# Designing a minibinder against an MPN domain-containing protein

The site on this MPN domain-containing protein from Actinomycetota posed a mixed chemical problem: its helices exposed nonpolar side chains among charged ones. A binder had to cover the greasy surface without stranding those charges away from water.

Target sequence: MSASRNEGSTTMARSRKSYPQGMALQVVSTYLVRETVSSELDTVSTPEDAAKVVRDLFDFDHLDREQFVALALNTKNRVIGVWAVSVGSLNASIVHPRELFKPAVMLSAASIVIAHNHPSGDPTPSGADIQLTRRIVKGGDVLGIELLDHVVVGDESIASLRDLGLM

The starting minibinder had 83 residues and faced the site with strands, a loop and a helix.

Starting sequence: MDEDRRLKIKLRLRKDGNEVIIVLYATKRDDTYDVELKIRFNDDGDDSEDPLHGVTREELKELLQFLLRIYNRGDSDEEVEIR

Here is the predicted structure of the unmutated complex.
Amino acid sequence: MSASRNEGSTTMARSRKSYPQGMALQVVSTYLVRETVSSELDTVSTPEDAAKVVRDLFDFDHLDREQFVALALNTKNRVIGVWAVSVGSLNASIVHPRELFKPAVMLSAASIVIAHNHPSGDPTPSGADIQLTRRIVKGGDVLGIELLDHVVVGDESIASLRDLGLM
Amino acid sequence: MDEDRRLKIKLRLRKDGNEVIIVLYATKRDDTYDVELKIRFNDDGDDSEDPLHGVTREELKELLQFLLRIYNRGDSDEEVEIR
Repeated sequence: MSASRNEGSTTMARSRKSYPQGMALQVVSTYLVRETVSSELDTVSTPEDAAKVVRDLFDFDHLDREQFVALALNTKNRVIGVWAVSVGSLNASIVHPRELFKPAVMLSAASIVIAHNHPSGDPTPSGADIQLTRRIVKGGDVLGIELLDHVVVGDESIASLRDLGLM
Repeated sequence: MDEDRRLKIKLRLRKDGNEVIIVLYATKRDDTYDVELKIRFNDDGDDSEDPLHGVTREELKELLQFLLRIYNRGDSDEEVEIR
């Protein structure tokens, strides 16, 4: 994108190519994200698959704040879209279900997976994580967009709320 | 009414005591559409609007088919309005 001038022009909506280098610090909270369906994005069948996609696309290991990311999946569990969901204050993560589901609806997702990091490196879900997850499950049930899992990404390990029975 | 036509679809979806309201507006711009999507999840407060520009006809068709599938599951109200 920078072949003839500076870098990408519209990183706020989600780049179809690559994120500019500076976007790692201000991953734009994007309410609506469109991505061309591409063989470049993998099928997500396990929590580890979701974590890999998120780590490849977002620099989770170097964030000093919680970052929530959503993956939209089609009926064959192929990723058809990825977006960052805005986080609130320094020590709190505020995810509004509408901000999560707007891109999912726009993409006509069959299902979603959400993931976020803990800057501490400990992937143990908090009470707030659990309550948010259950609220998202209920919203997904109403919309017909199933939340398949919520994956918490730590330094060396992950936690799947579905595997832990916390959804 | 003397400008671009605007499609409006409103769905009120309910299941197990939970409610989601979806409002979609689509405005034709030459060969593409501007699409606004509002979602209210129970009483989460006002939704902000961020129109998505350059939506193709095929993308809009997929979105409308998605909303129709939700409607056909039977627990929704629907409103279609052209402005």

All structures and changes in binding described here were computed, not measured. Each design was made by mutating the baseline, meaning the best binder so far.

## 1. Val20, Glu59 and Phe66

The first design had threonine in place of Val20, leucine in place of Glu59 and methionine in place of Phe66. On the target, Val20 had touched Val142 and Leu143, Glu59 had paired with Arg34, and Phe66 had covered Val105, Ser108 and Ile145.

Computed binding went down sharply, and no reliable pose emerged. Losing a salt bridge while disturbing nonpolar packing was a plausible cause.

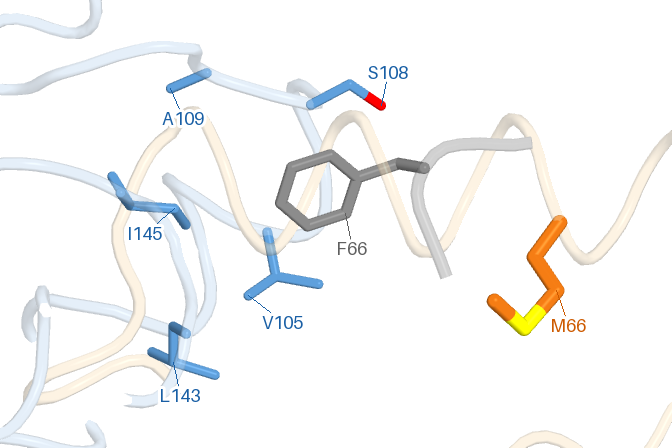
Methionine (orange) in place of Phe66 (gray), overlaid on the baseline pose near target Val105, Ser108 and Ile145 (blue). Dashes in these pictures mark polar contacts in a single prediction; the discussion ignores those that don't recur across predictions.

## 2. Lys15, Val20 and Val35

Glutamate went in place of Lys15, phenylalanine in place of Val20 and arginine in place of Val35. Lys15 had touched target Asp141 and Val142, beside Val20's patch, and Val35 had met target Met106.

Predicted binding was far weaker, with no dependable placement. Charge repulsion, crowding or a buried arginine could each have contributed.

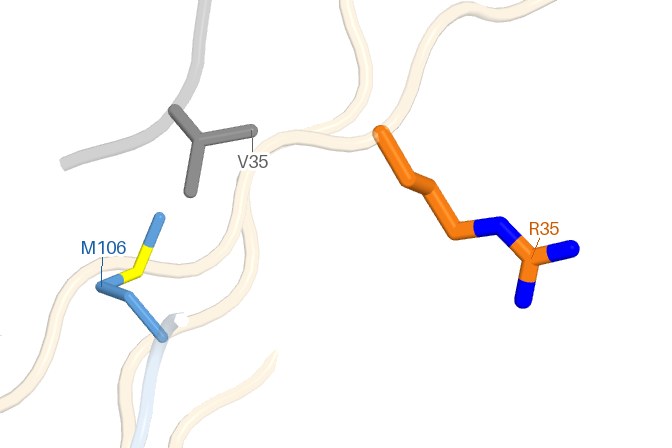
Arginine in place of Val35, overlaid on the baseline pose beside target Met106.

## 3. Leu13, Leu37 and Phe41

This design put phenylalanine in place of Leu13, alanine in place of Leu37 and isoleucine in place of Phe41. Leu13 had grazed target Val142 and Leu143, Leu37 had covered target Lys102, Val105 and Met106, and Phe41 had met target Pro97 and Gly139.

It scored far below the baseline and lacked a credible pose. The smaller side chains may have hollowed out the interface.

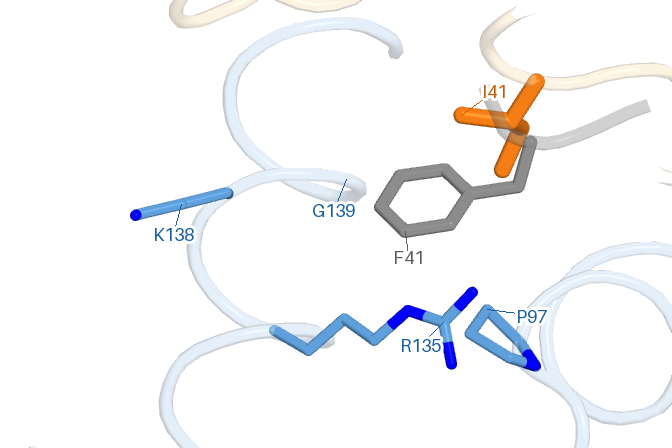
Isoleucine in place of Phe41, overlaid on the baseline pose near target Pro97 and Gly139.

## 4. Val35 and Ser48

Aspartate in place of Val35, which had rested on target Met106, came with histidine in place of Ser48, which had brushed target Lys102.

The pair was predicted to destabilize the complex severely, leaving its geometry uncertain. As in design 2, a charge beside methionine was a possible cause.

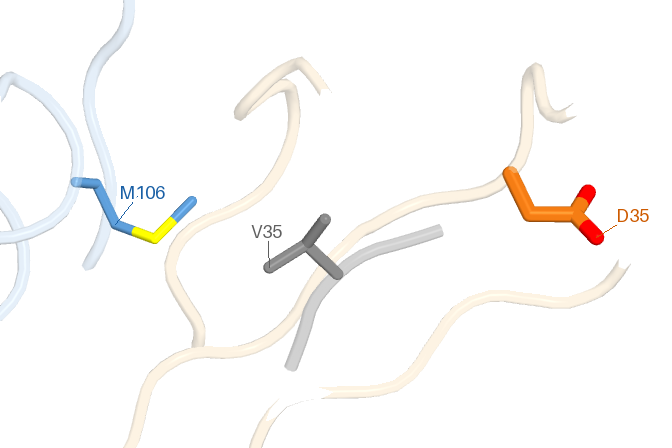
Aspartate in place of Val35, overlaid on the baseline pose beside target Met106.

## 5. Phe41, Asp44 and Glu59

The mutations were lysine in place of Phe41, leucine in place of Asp44 and glycine in place of Glu59. On the target, Phe41 had covered Pro97 and Gly139, Asp44 had skimmed Arg98 and Arg135, and Glu59 had paired with Arg34.

Computed binding fell steeply. No pose was trustworthy, perhaps because aromatic packing and a salt bridge disappeared together.

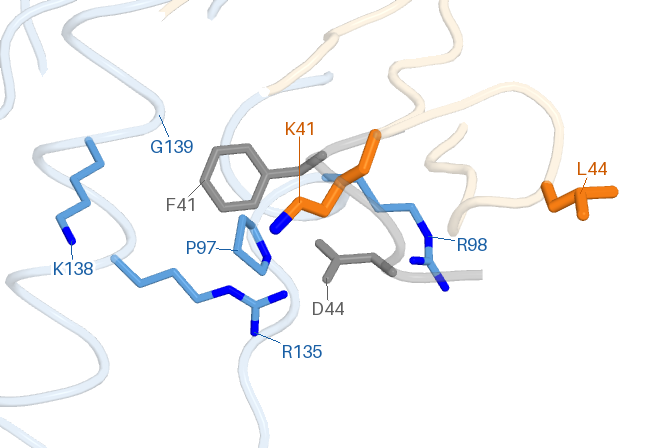
Lysine in place of Phe41 and leucine in place of Asp44, overlaid on the baseline pose near target Pro97, Arg98 and Arg135.

## 6. Arg14, Phe41 and Asp47

Proline stood in place of Arg14, isoleucine in place of Phe41 and phenylalanine in place of Asp47. Arg14 had grazed target Val142, Phe41 had met target Pro97 and Gly139, and Asp47 had formed salt bridges with target Arg98 and Lys102.

Predicted binding was weaker. The binder shifted, Ile41 touched target Pro97 and Phe101, and the other new residues made no lasting contact. Losing the ring, or straining a strand with proline, may have been responsible.

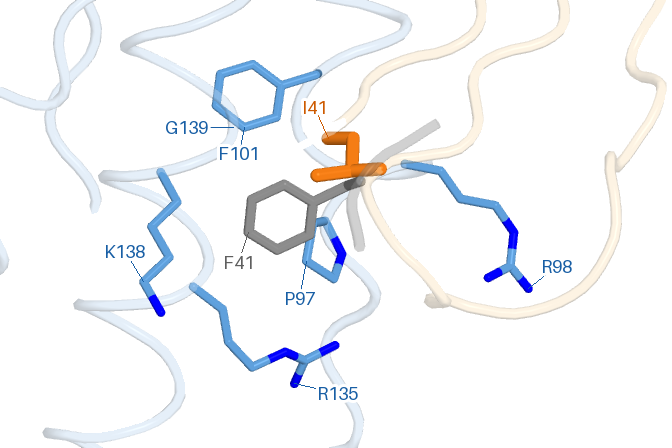
Isoleucine in place of Phe41, near target Pro97, Phe101 and Gly139.

## 7. Asp50 and Leu52

Tyrosine in place of Asp50, which had no regular partner, accompanied glutamate in place of Leu52, which had touched target Met106.

The design scored level with the baseline and was not kept. Glu52 still reached that methionine, and Tyr50 skimmed target Glu99 and Lys102. Position 52 was perhaps exposed enough to keep a charge hydrated.

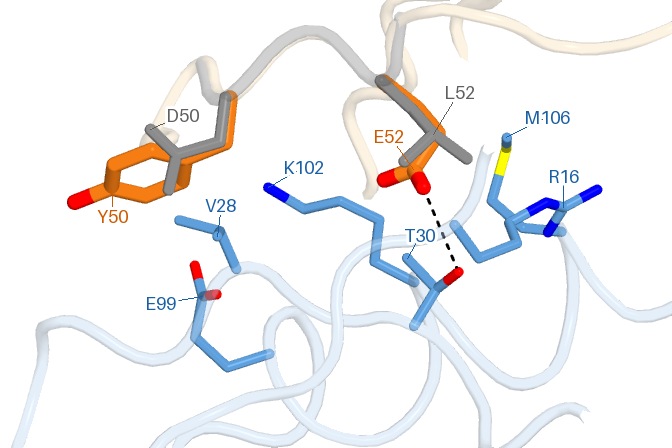
Glutamate in place of Leu52 and tyrosine in place of Asp50 near target Glu99, Lys102 and Met106, with the old binder superimposed.

## 8. Phe41 and Ser48

Leucine went in place of Phe41, the neighbor of target Pro97 and Gly139, and phenylalanine in place of Ser48, which had grazed target Lys102.

Computed binding went down. In a shifted pose, Leu41 kept both neighbors and added target Arg98 and Phe101, while Phe48 found no stable partner. These contacts did not explain the decline.

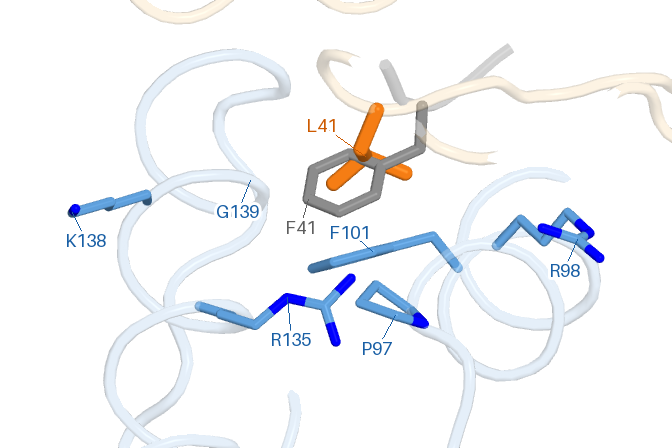
Leucine in place of Phe41, near target Pro97, Arg98 and Phe101.

## 9. Leu52 and Phe66

This design carried methionine in place of Leu52, which had met target Met106, and leucine in place of Phe66, which had spanned target Val105, Ser108 and Ile145.

It scored below the baseline. The binder moved and Met52 kept its contact, but Leu66 lost target Ile145, suggesting that the ring's reach mattered.

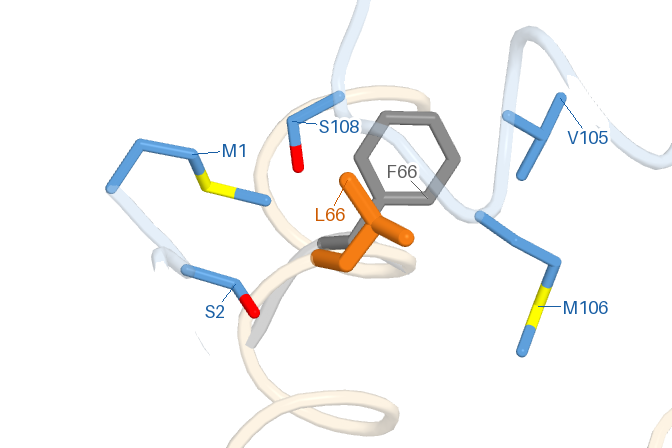
Leucine in place of Phe66 near target Val105 and Ser108, with the old binder superimposed.

## 10. Gly54 and Glu59

Proline in place of Gly54, which had no consistent target contact, joined lysine in place of Glu59, the partner of target Arg34.

Predicted binding was much weaker, and the pose was unresolved. Lysine may have repelled the arginine, or proline distorted the strand.

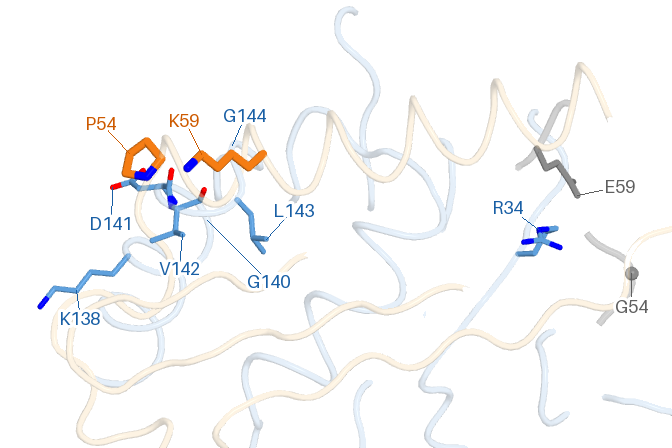
Lysine in place of Glu59 and proline in place of Gly54, overlaid on the baseline pose with target Arg34, Asp141 and Val142.

## 11. Asp47 and Glu62

Phenylalanine went in place of Asp47, which had bridged target Arg98 and Lys102 near the like-charged Glu99, and lysine in place of Glu62, which had brushed target Ser108.

Computed binding was essentially unchanged, and the baseline stayed. Phe47 only grazed target Arg98, while Lys62 made a backbone hydrogen bond with target Ser108. That bond, or relief from repulsion, possibly offset the lost bridges.

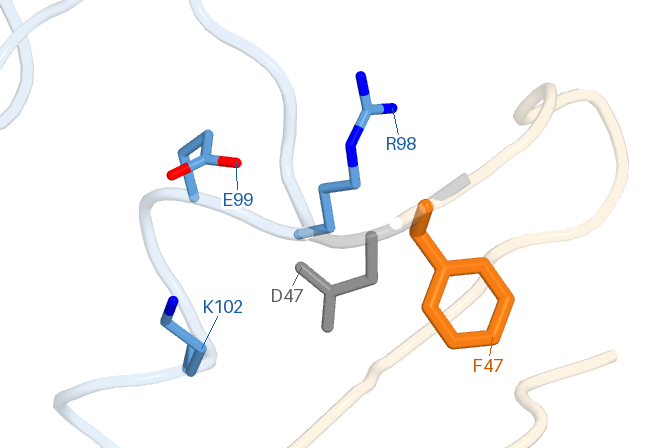
Phenylalanine in place of Asp47, near target Arg98, Glu99 and Lys102.

## 12. Leu52 and Leu63

The mutations were tyrosine in place of Leu52 and serine in place of Leu63. Both leucines had touched target Met106, and Leu63 also target Val105.

Predicted binding held steady, so neither was adopted. Tyr52 lay against the methionine and Ser63 hydrogen-bonded to its backbone, perhaps compensating for lost packing.

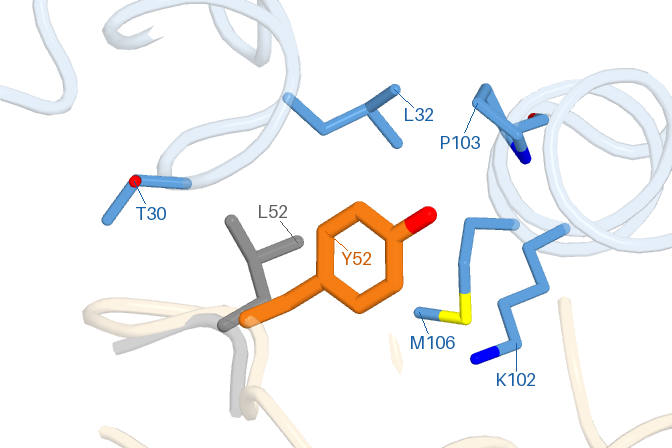
Tyrosine in place of Leu52 near target Leu32 and Met106, with the old binder superimposed.

## 13. Lys15, Phe41 and Ser48

Serine stood in place of Lys15, tryptophan in place of Phe41 and glutamate in place of Ser48. On the target, Lys15 had touched Asp141 and Val142, Phe41 had met Pro97 and Gly139, and Ser48 had skimmed Lys102.

The design scored far below the baseline. Trp41 additionally reached target Arg98, Phe101 and Leu143, but binder Ile22 lost that leucine, and Ser15 and Glu48 made little or no contact. The larger ring may have crowded its neighbors.

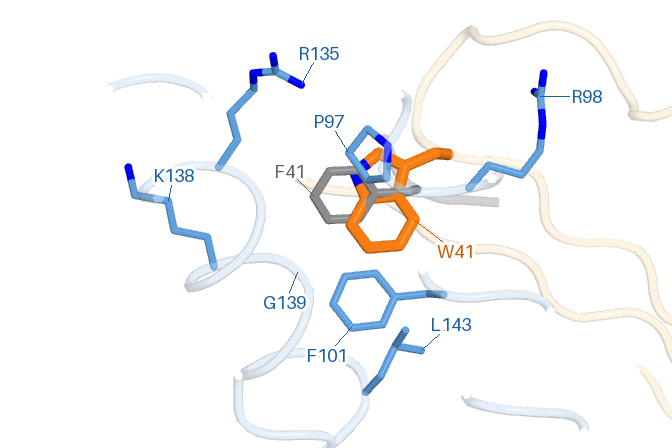
Tryptophan in place of Phe41, near target Pro97, Phe101 and Leu143.

## 14. Asn18, Ser48 and Leu67

This design had serine in place of Asn18, aspartate in place of Ser48 and methionine in place of Leu67. Asn18 had rested on target Lys138, while the others had grazed target Lys102 and Val105, respectively.

Computed binding hardly moved, and the baseline remained. The pose shifted and the new residues made glancing contact at most, consistent with peripheral roles.

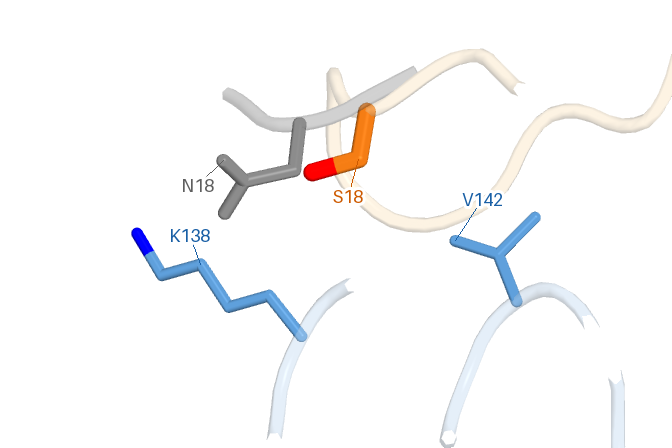
Serine in place of Asn18, near target Lys138 and Val142.

## 15. Glu49 and Leu52

Proline in place of Glu49, a loop residue without a regular target partner, came with valine in place of Leu52, which had touched target Met106.

The pair was predicted to stabilize the complex, and this design became the baseline. In a shifted pose, Val52 kept the methionine contact and Pro49 brushed target Lys102. The contacts explained little, though proline may have stiffened the loop and valine suited the strand.

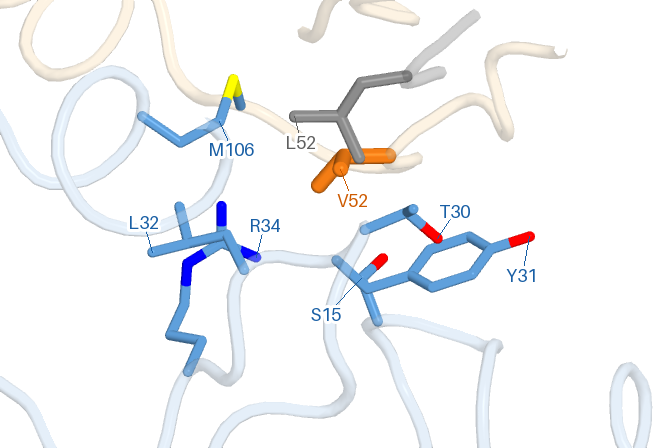
Valine in place of Leu52, near target Leu32 and Met106.

## 16. Glu19, Ile39 and Ser48

The new baseline received threonine in place of Glu19, leucine in place of Ile39 and asparagine in place of Ser48. Glu19 had no lasting contact, Ile39 had covered target Phe101, Lys102 and Val105, and Ser48 had grazed that lysine.

Predicted binding was stronger, and all three mutations were carried forward. Leu39 kept target Phe101 and Lys102, while the others had no steady partner. The contacts left the gain unexplained.

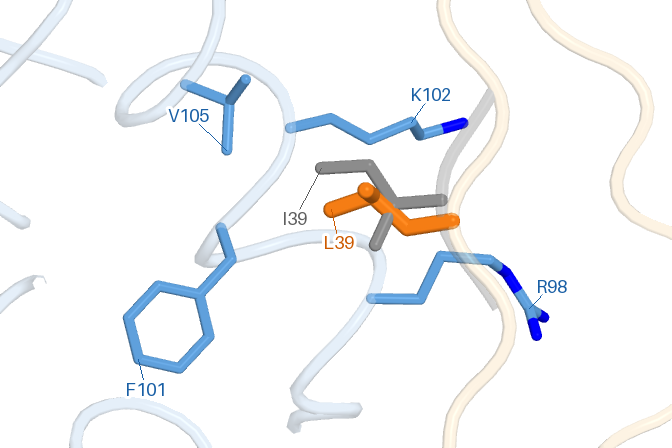
Leucine in place of Ile39, near target Phe101, Lys102 and Val105.

## 17. Leu13 and Glu59

Asparagine went in place of both Leu13, which had skimmed target Val142 and Leu143, and Glu59, which had touched target Leu32 and paired with target Arg34.

Computed binding dropped sharply, leaving no reliable pose. The lost charge pair was a likely contributor, though a polar residue at 13 might also have disturbed the fold.

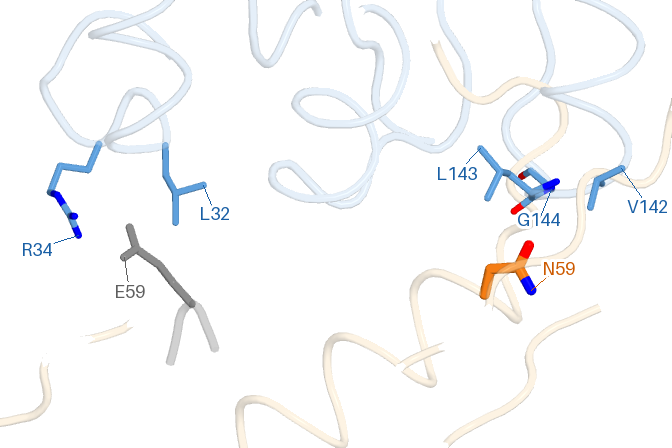
Asparagine in place of Glu59, overlaid on the baseline pose near target Leu32 and Arg34.

## What the target wanted

Design 16 was the best overall and scored far above the start, carrying Thr19, Leu39, Asn48, Pro49 and Val52.

Final sequence: MDEDRRLKIKLRLRKDGNTVIIVLYATKRDDTYDVELKLRFNDDGDDNPDPVHGVTREELKELLQFLLRIYNRGDSDEEVEIR

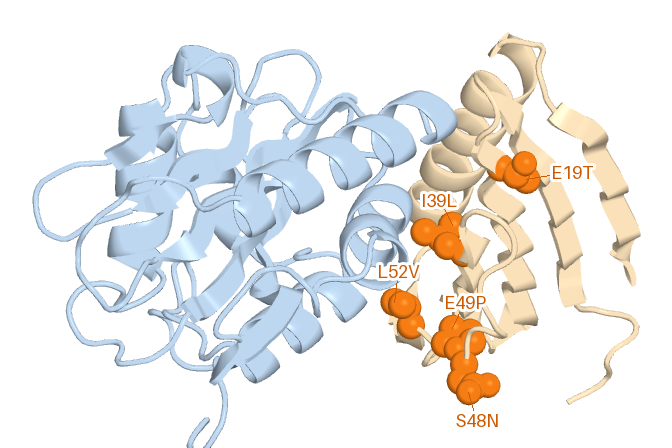
The final complex, with the target pale blue, the binder pale orange and the mutated side chains as orange spheres.

The predictions favored a nonpolar binder face: Val35, Leu37, Leu39 and Phe66 along the target helix from Phe101 to Met106, Val20 and Ile22 against target Leu143, and Phe41 between target Pro97 and Gly139. At the edge, they favored acidic Glu59 opposite target Arg34. Binder positions 47, 48, 52 and 63 appeared more tolerant.

Every design that replaced Val20, Phe41, Glu59 or Phe66, charged position 35 or shortened Leu37 had weaker predicted binding, as did both that changed Leu13. These looked like the changes to avoid, although no mutation was tested alone.